# Substitutions in a nanobody against a Burkholderiaceae copper-binding protein

The starting design was a 115-residue nanobody (VHH), modelled against strands and neighbouring loops of a copper-binding protein from Burkholderiaceae. All structures and binding effects described here came from computation rather than measurement.

Target sequence: MKQIIIALVCLLSSYAIANPEWVNGEIVRIDPSRDRIVLKHEYIASIRMHAMTMPFGTSKDLNLDAYRPGDKVRFQIKVVDGTLDIAAIEKLK

Starting design: QLQLVESGGGLVQAGGSMRLSCAASRNVNLYLAGWHRQAPGKQRELVAKILSGLEEYADSVKGRFTISRDNTKNTVYLQMNSLKVEDTAVYYCAAVTASDNELYWGQGTQVTVSS

The predicted pose of the binder on its target:
């Protein structure tokens, strides 16, 4: 009983509201040999980046075969050693 | 091939000011740019960076140093005021372009602050 109560309080405390940013975009090109995906993206508010087309880094865990040029997506970014990587990506309808 | 060239370093008295410049070799969008420094026997440390419009500073330089960027000149600046002997280091420019999302480094410029 004490462990359940402590865990619930810790979850509520650690669930400090971070607003995870999803950004809309369209896949322009996929470059698996360079571990990159080129996105035409909308404004990225968290880093105040205007809409543009640029390559984003991808991890080995991202299944690039699931995506094709022209796909409408939403994605999240992370900064890794100064570069912008995809933290999460999903197809839109 | 993007090249970054630092300039503006040299010898300065403690309490003085100095402005470093970092020029990119071609017209690019530098969405992330910054300055790192390495003192003798120390690890390289972040001094200041600018990500699009968001600035970040090391605690040791807050209020004394200002990073800025002029995209029309493809140049990043570091204004250093109220310099201290412990600011003595080689200062390196670093930048990432939107066109390739790759990290580039300059060769470094020596800053020496004498008491």
């Amino acid at each position: 009983m004490k462990q359940i109560i402590i865990a619930l309080v810790c979850l509520l405390s650690s669930y400090a509201i971070a607003n995870p940013e999803w950004v809309n975009g369209e896949i322009v090109r996929i470059d698996p040999s360079r571990d990159r995906i080129v996105l035409k993206h909308e404004y990225i508010a968290s880093i105040r980046m205007h809409a543009m087309t640029m390559p984003f880094g991808t991890s080995k865990d991202l299944n690039l075969d699931a995506y094709r040029p022209g796909d409408k997506v939403r994605f999240q970014i992370k900064v890794v050693d100064g570069t912008l990587d995809i933290a999460a990506i999903e197809k839109l309808k | 091939q993007l090249q970054l060239v630092e300039s503006g370093g040299g010898l300065v008295q403690a309490g003085g000011s100095m402005r470093l410049s970092c020029a990119a070799s071609r017209n690019v969008n530098l969405y992330l740019a910054g300055w790192h420094r390495q003192a003798p026997g120390k690890q390289r440390e972040l001094v200041a960076k600018i990500l699009s419009g968001l600035e970040e500073y090391a605690d040791s330089v807050k209020g004394r140093f200002t990073i800025s960027r002029d995209n029309t000149k493809n140049t990043v600046y570091l204004q250093m005021n109220s310099l201290k002997v412990e600011d003595t280091a080689v200062y390196y420019c670093a930048a990432v372009t939107a066109s390739d999302n790759e990290l580039y480094w300059g060769q470094g410029t020596q800053v020496t602050v004498s008491s």

Numbering runs sequentially along each chain and follows no antibody scheme. In the binder's CDR1, Tyr31 lay against target Met49 and Leu84, and Leu32 against target Gly82. In CDR2, Leu51 and Leu54 met target Ile47, with Leu54 also reaching Arg48. In CDR3, Val96 touched target Gly82, Ala98 touched target Met54, Asn101 sat between target Pro55 and Leu84, and Glu102 formed salt bridges with target Arg34 and Arg36.

Each step ranked a binder variant against the parent, the best design up to that point.

## CDR1 beside target Met49 and Leu84

In step 1, Y31F appeared to improve predicted binding. Phenylalanine kept the ring's contacts with target Met49 and Leu84 but gave up the tyrosine's hydrogen bond to the Leu84 backbone, suggesting that this nonpolar patch suited a plain aromatic ring. Elsewhere, binder Ser52 gained contact with target Arg48, and the backbone of binder Asp100 bonded to target Arg36. This variant became the parent.

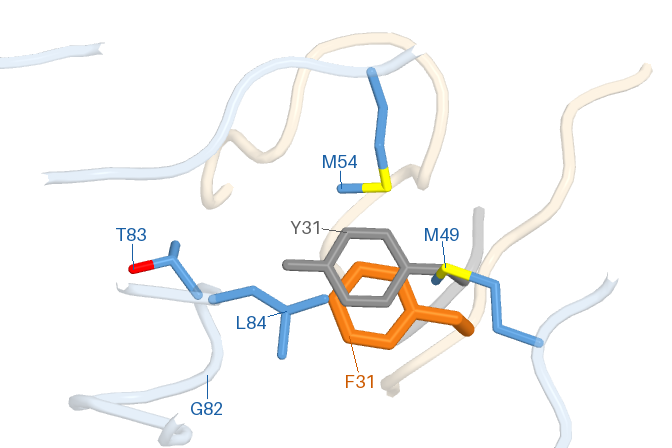
Y31F beside target Met49, Met54 and Leu84, with the old side chain in gray, the new one in orange and target residues in blue. In every panel, a dashed line is a polar contact in that particular model; the text follows the consensus of the predictions, so the two can differ.

## CDR3 along the target strands

Swapping in L103Y at step 2 left a much weaker predicted binder. Leu103 had only grazed target Asp81 and Thr83, yet the tyrosine variant could not be placed reliably on the target. A large, rigid ring may have fitted poorly at this polar edge.

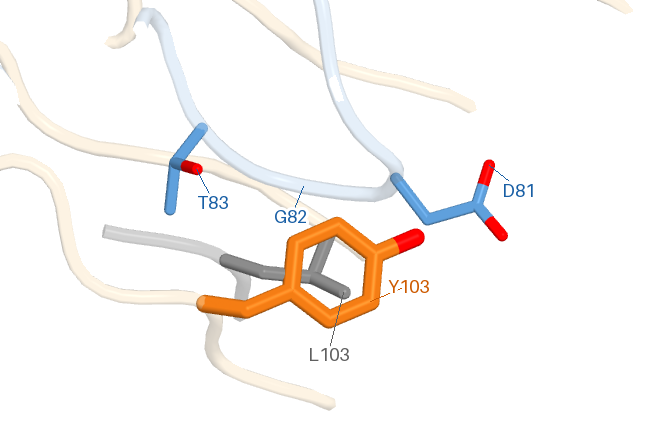
L103Y near target Asp81, Gly82 and Thr83.

In step 3, the model suggested that V96Q left affinity far lower than before. In the parent, Val96 rested against target Thr83, whereas glutamine gave no dependable binding mode. Its longer, polar side chain probably did not suit this close contact.

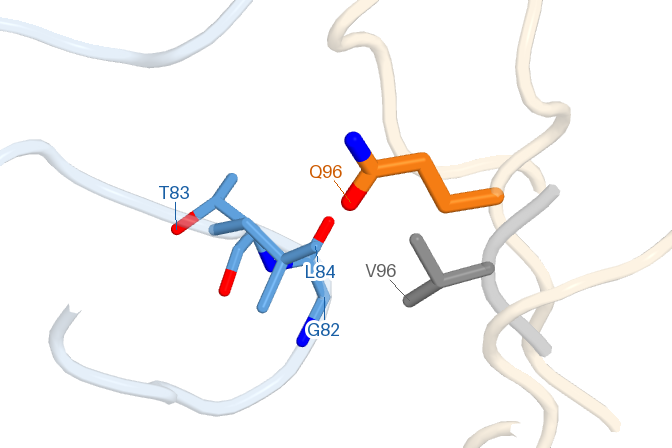
V96Q near target Gly82, Thr83 and Leu84.

With S99G in step 4, the binder was predicted to bind less tightly. Both residues only brushed target Pro55, but neighbouring binder Asp100 lost its backbone hydrogen bond to target Arg36. Glycine may have loosened the loop that presented this bond, and Ser99 was retained.

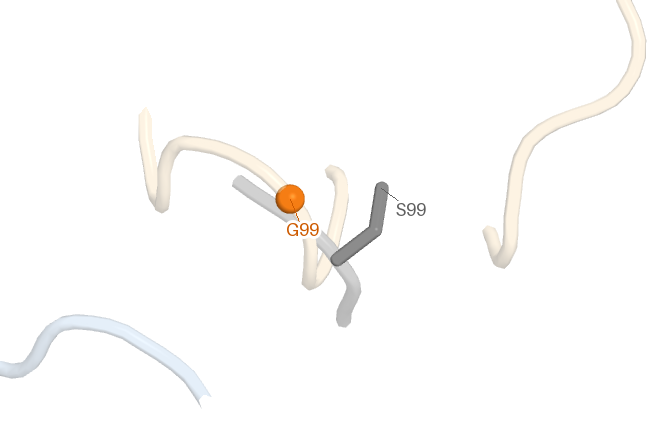
S99G, with no target residue near enough to be drawn.

When N101L was introduced in step 5, predicted affinity fell sharply. Asn101 had nestled against target Met54, Pro55 and Leu84 and hydrogen-bonded to the backbones of the latter two. Leucine is similar in size but has no amide to make such bonds, which may explain why no convincing complex emerged.

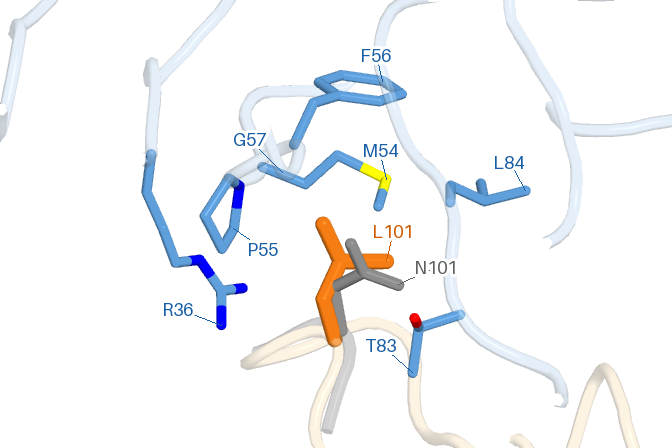
N101L overlaid on the parent's pose, among target Arg36, Met54, Pro55 and Leu84.

## CDR2 at the Ile47 loop, and the centre of CDR3

With S52G and N101M in step 6, the binder ranked far below the parent in predicted binding, and its placement became uncertain. Ser52 had hydrogen-bonded to the backbone of target Ile47 and leaned on Arg48. Glycine removed that side chain while methionine removed the amide at position 101, so their effects could not be separated.

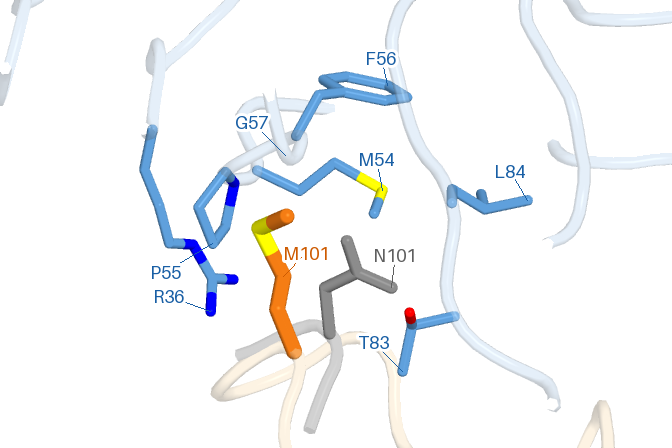
N101M overlaid on the parent's pose, among target Met54, Pro55, Phe56 and Leu84.

In step 7, N101W appeared to impair modelled binding severely, leaving no reliable pose. Tryptophan was probably too large for the space between target Pro55 and Leu84 and, like leucine, could not reproduce the asparagine's hydrogen bonding.

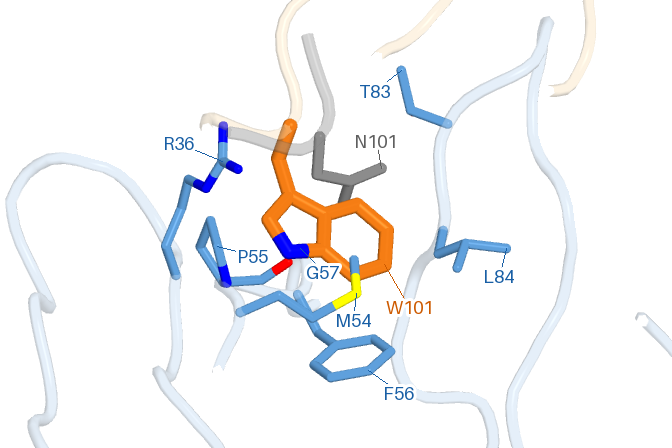
N101W overlaid on the parent's pose, among target Arg36, Pro55, Thr83 and Leu84.

Swapping in S52L at step 8 also produced a much weaker predicted binder, with no settled position on the target. Leucine removed the hydroxyl that had bonded to target Ile47 and added bulk beside that loop. Either change could have been responsible.

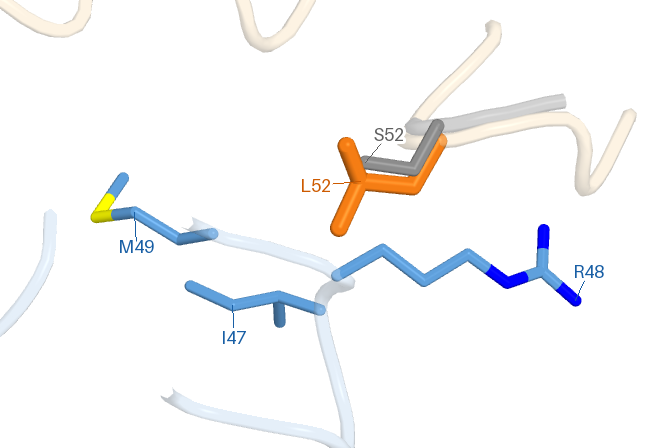
S52L overlaid on the parent's pose, beside target Ile47, Arg48 and Met49.

In step 9, the model suggested that S52A and A98T together left affinity higher than before. Ala52 exchanged the serine's contacts for packing against target Ile47 and Met49, and binder Gly53 gained a backbone-to-backbone hydrogen bond with Ile47. Thr98 kept the alanine's contact with target Met52 and also reached Met54. Neither substitution could be credited alone, but the serine hydroxyl seemed dispensable, pointing to bulk as the problem in step 8. Both were carried forward.

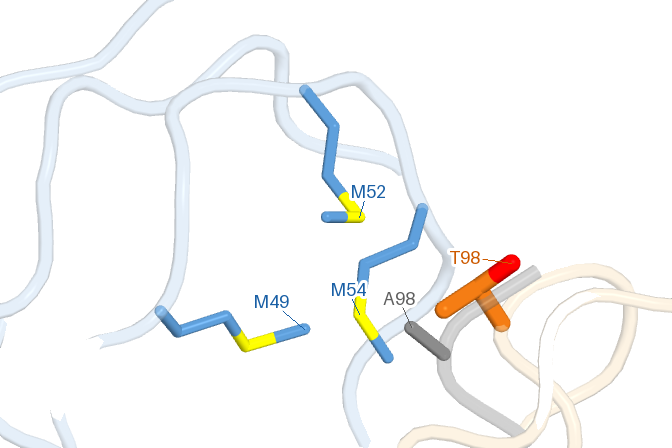
A98T beside target Met49, Met52 and Met54.

## Contacts around target Val79 and Asp81

With L103K in step 10, the modelled binder appeared to bind more tightly. Where leucine had scarcely reached target Asp81 and Thr83, lysine formed a salt bridge with Asp81. A flexible, positively charged side chain seemed well matched to this acidic loop residue, and Lys103 entered the parent.

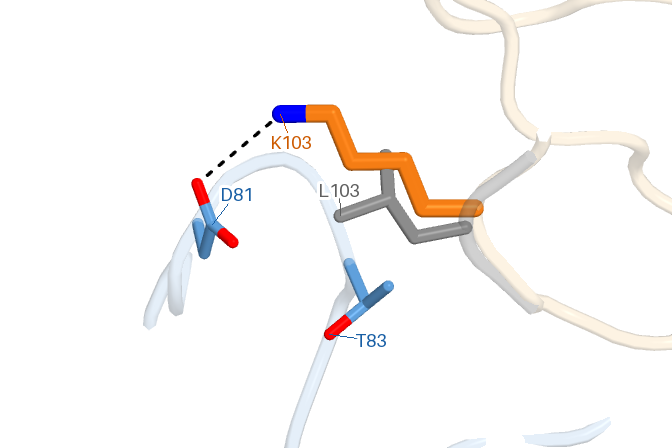
L103K beside target Asp81 and Thr83.

When L51D was introduced in step 11, computed affinity dropped steeply. Leu51 had lain against target Val79, whereas aspartate only skimmed target Ile47. Binder Leu32 moved from target Gly82 to Val79, binder Ala52 lost target Met49, and binder Gly53 lost its bond to Ile47. A charge among these nonpolar side chains probably unsettled CDR2.

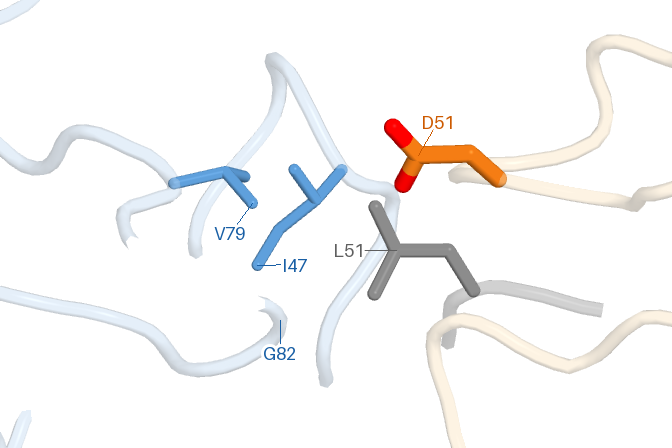
L51D near target Ile47, Val79 and Gly82.

With K103Q in step 12, the binder ranked below the parent in predicted affinity. The salt bridge gave way to faint contact with target Asp81 and Gly82, and binder Val96 lost its packing against target Thr83. Because glutamine is long and polar but neutral, the result supported a role for the lysine's charge.

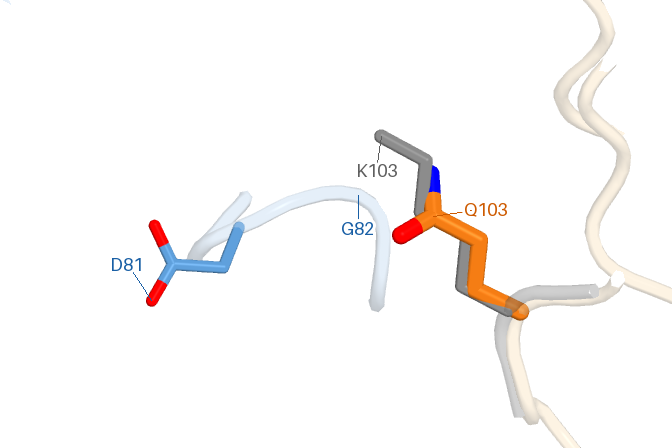
K103Q beside target Asp81 and Gly82.

## CDR1 and the CDR3 loop

In step 13, F31Y with N101R appeared to impair predicted binding greatly. Tyr31 kept contact with target Met49 and Leu84 but lost Met54. Arg101 hydrogen-bonded to target Thr83 and the Leu84 backbone and formed a salt bridge with target Asp85, but it lost the Pro55 bond and lay near the like charge of target Arg36. The binder also lost the contacts of Thr98 with target Met52, Asp100 with target Arg36 and Lys103 with target Asp81. The new bonds apparently did not offset these costs, and both substitutions may have contributed.

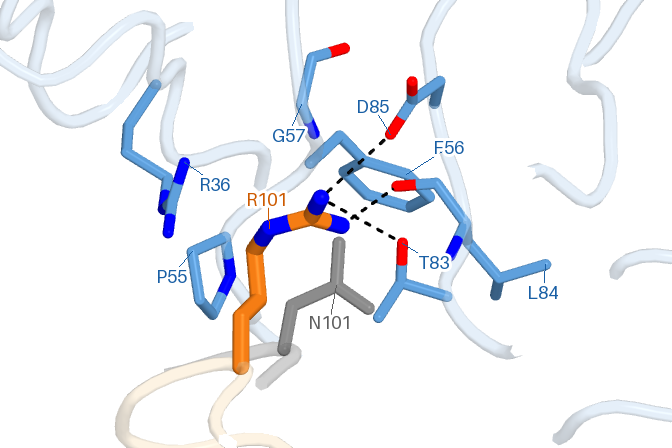
N101R among target Arg36, Pro55, Thr83, Leu84 and Asp85.

Swapping in A33V at step 14 gave a stronger predicted binder, which became the parent. Neither residue touched the target consistently, so the contacts did not explain the gain. Valine may have improved packing within the nanobody.

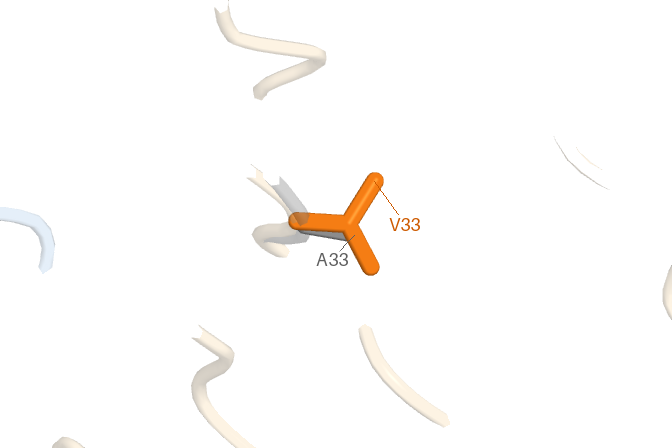
A33V, with no target residue near enough to be drawn.

In step 15, the model suggested that S99R left affinity far lower. Ser99 had made only glancing contact with target Pro55, yet arginine yielded no trustworthy pose. Together with the glycine result, this suggested that the loop needed a small side chain here.

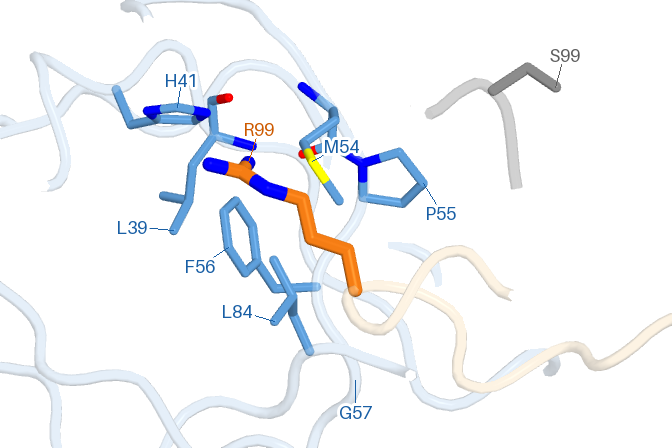
S99R overlaid on the parent's pose, near target His41, Met54, Pro55 and Phe56.

With E102T in step 16, the binder was expected to bind far less tightly and could not be positioned with confidence. Despite its salt bridges in the starting design, Glu102 only grazed target Arg36 and Thr83 in this parent, so direct contacts explained little. Lost attraction to nearby target arginines or an altered loop shape could have contributed.

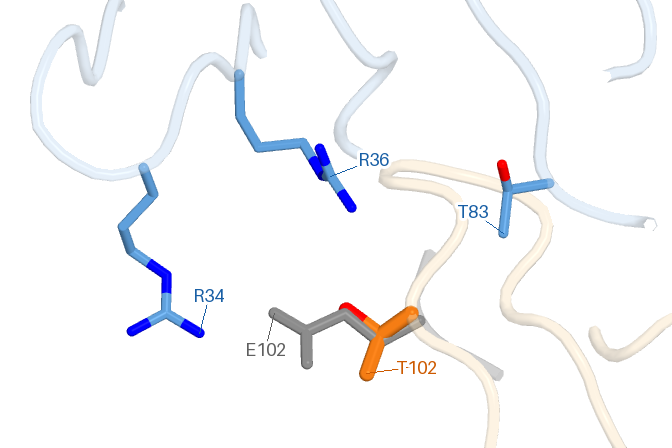
E102T overlaid on the parent's pose, near target Arg34, Arg36 and Thr83.

When V96T was introduced in step 17, predicted affinity fell heavily and the binding mode became uncertain. Threonine nearly matches valine in shape but replaces a methyl group with a hydroxyl. Taken with V96Q, this suggested that the position facing target Thr83 needed to be nonpolar.

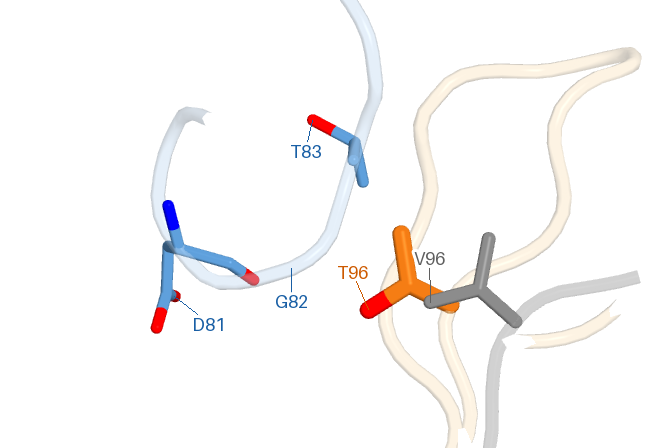
V96T overlaid on the parent's pose, near target Asp81, Gly82 and Thr83.

## CDR2 position 52 with CDR3 positions

With A52L and D100S in step 18, the binder was predicted to rank far below the parent, and no credible complex was obtained. Ala52 had fitted against target Ile47 and Met49, while Asp100 had bonded to target Arg36 through its backbone. Leucine's result in step 8 made crowding plausible, although D100S was not tested alone.

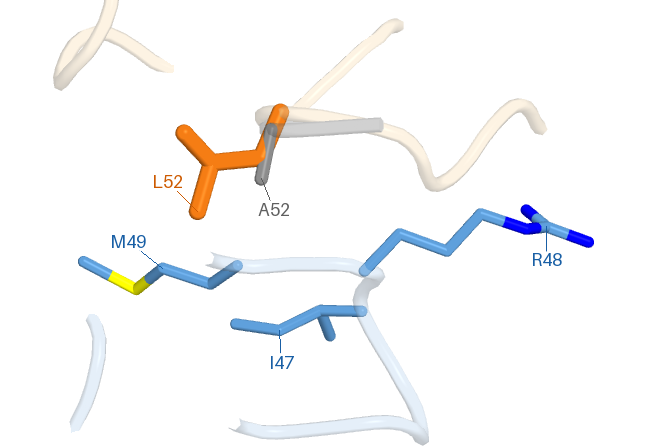
A52L beside target Ile47, Arg48 and Met49.

In step 19, A52V with K103V appeared to impair computed binding severely, and the binder shifted on the target. Val52 hardly reached target Ile47 and Arg48, while Val103 touched target Gly82 in place of the lysine's salt bridge and hydrogen bond to Asp81. Binder Leu51, Gly53 and Val96 lost their respective contacts with target Val79, Ile47 and Thr83. Added bulk, lost charge or both may have caused the shift.

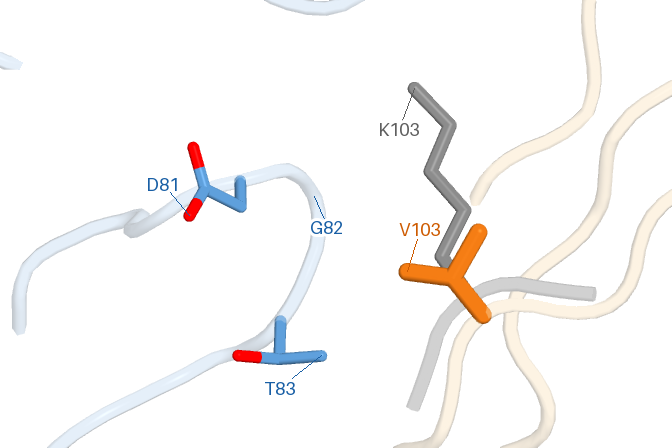
K103V near target Asp81, Gly82 and Thr83, with the parent overlaid on the variant's pose.

## The interface as a whole

The best design was that of step 14, carrying Y31F, A33V, S52A, A98T and L103K. It ranked far above the starting design in predicted binding, and its interface was modelled with confidence.

Final design: QLQLVESGGGLVQAGGSMRLSCAASRNVNLFLVGWHRQAPGKQRELVAKILAGLEEYADSVKGRFTISRDNTKNTVYLQMNSLKVEDTAVYYCAAVTTSDNEKYWGQGTQVTVSS

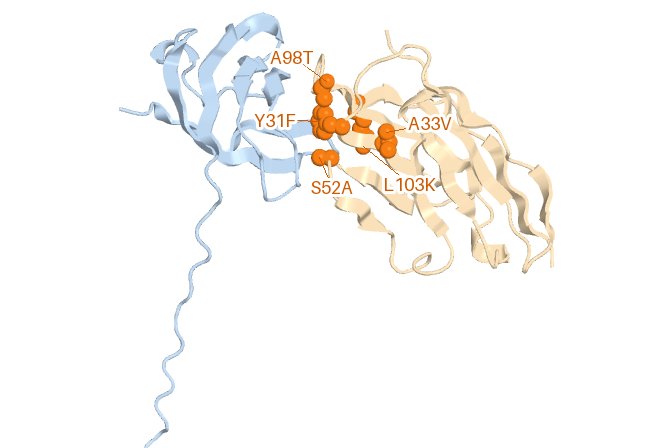
The final complex, with the target in pale blue, the binder in pale orange and side chains that differ from the start as orange spheres.

The predictions favored a binder with asparagine at position 101, bonded to the backbones of target Pro55 and Leu84, and lysine at 103, paired with target Asp81. Around these, they favored nonpolar packing: Phe31 against target Met49, Met54 and Leu84, Leu51 against target Val79, and Val96 against target Thr83. A small Ala52 beside the target's Ile47 loop and Thr98 against its methionines were favored as a pair. Binder Val33, Ser99 and Glu102 were preferred despite little direct contact.

The predictions argued against replacing binder Asn101, adding bulk at 52 or 99, and placing polar or charged groups at 51 or 96. They also disfavored glycine at 99, threonine at 102 and an aromatic or otherwise uncharged residue at 103.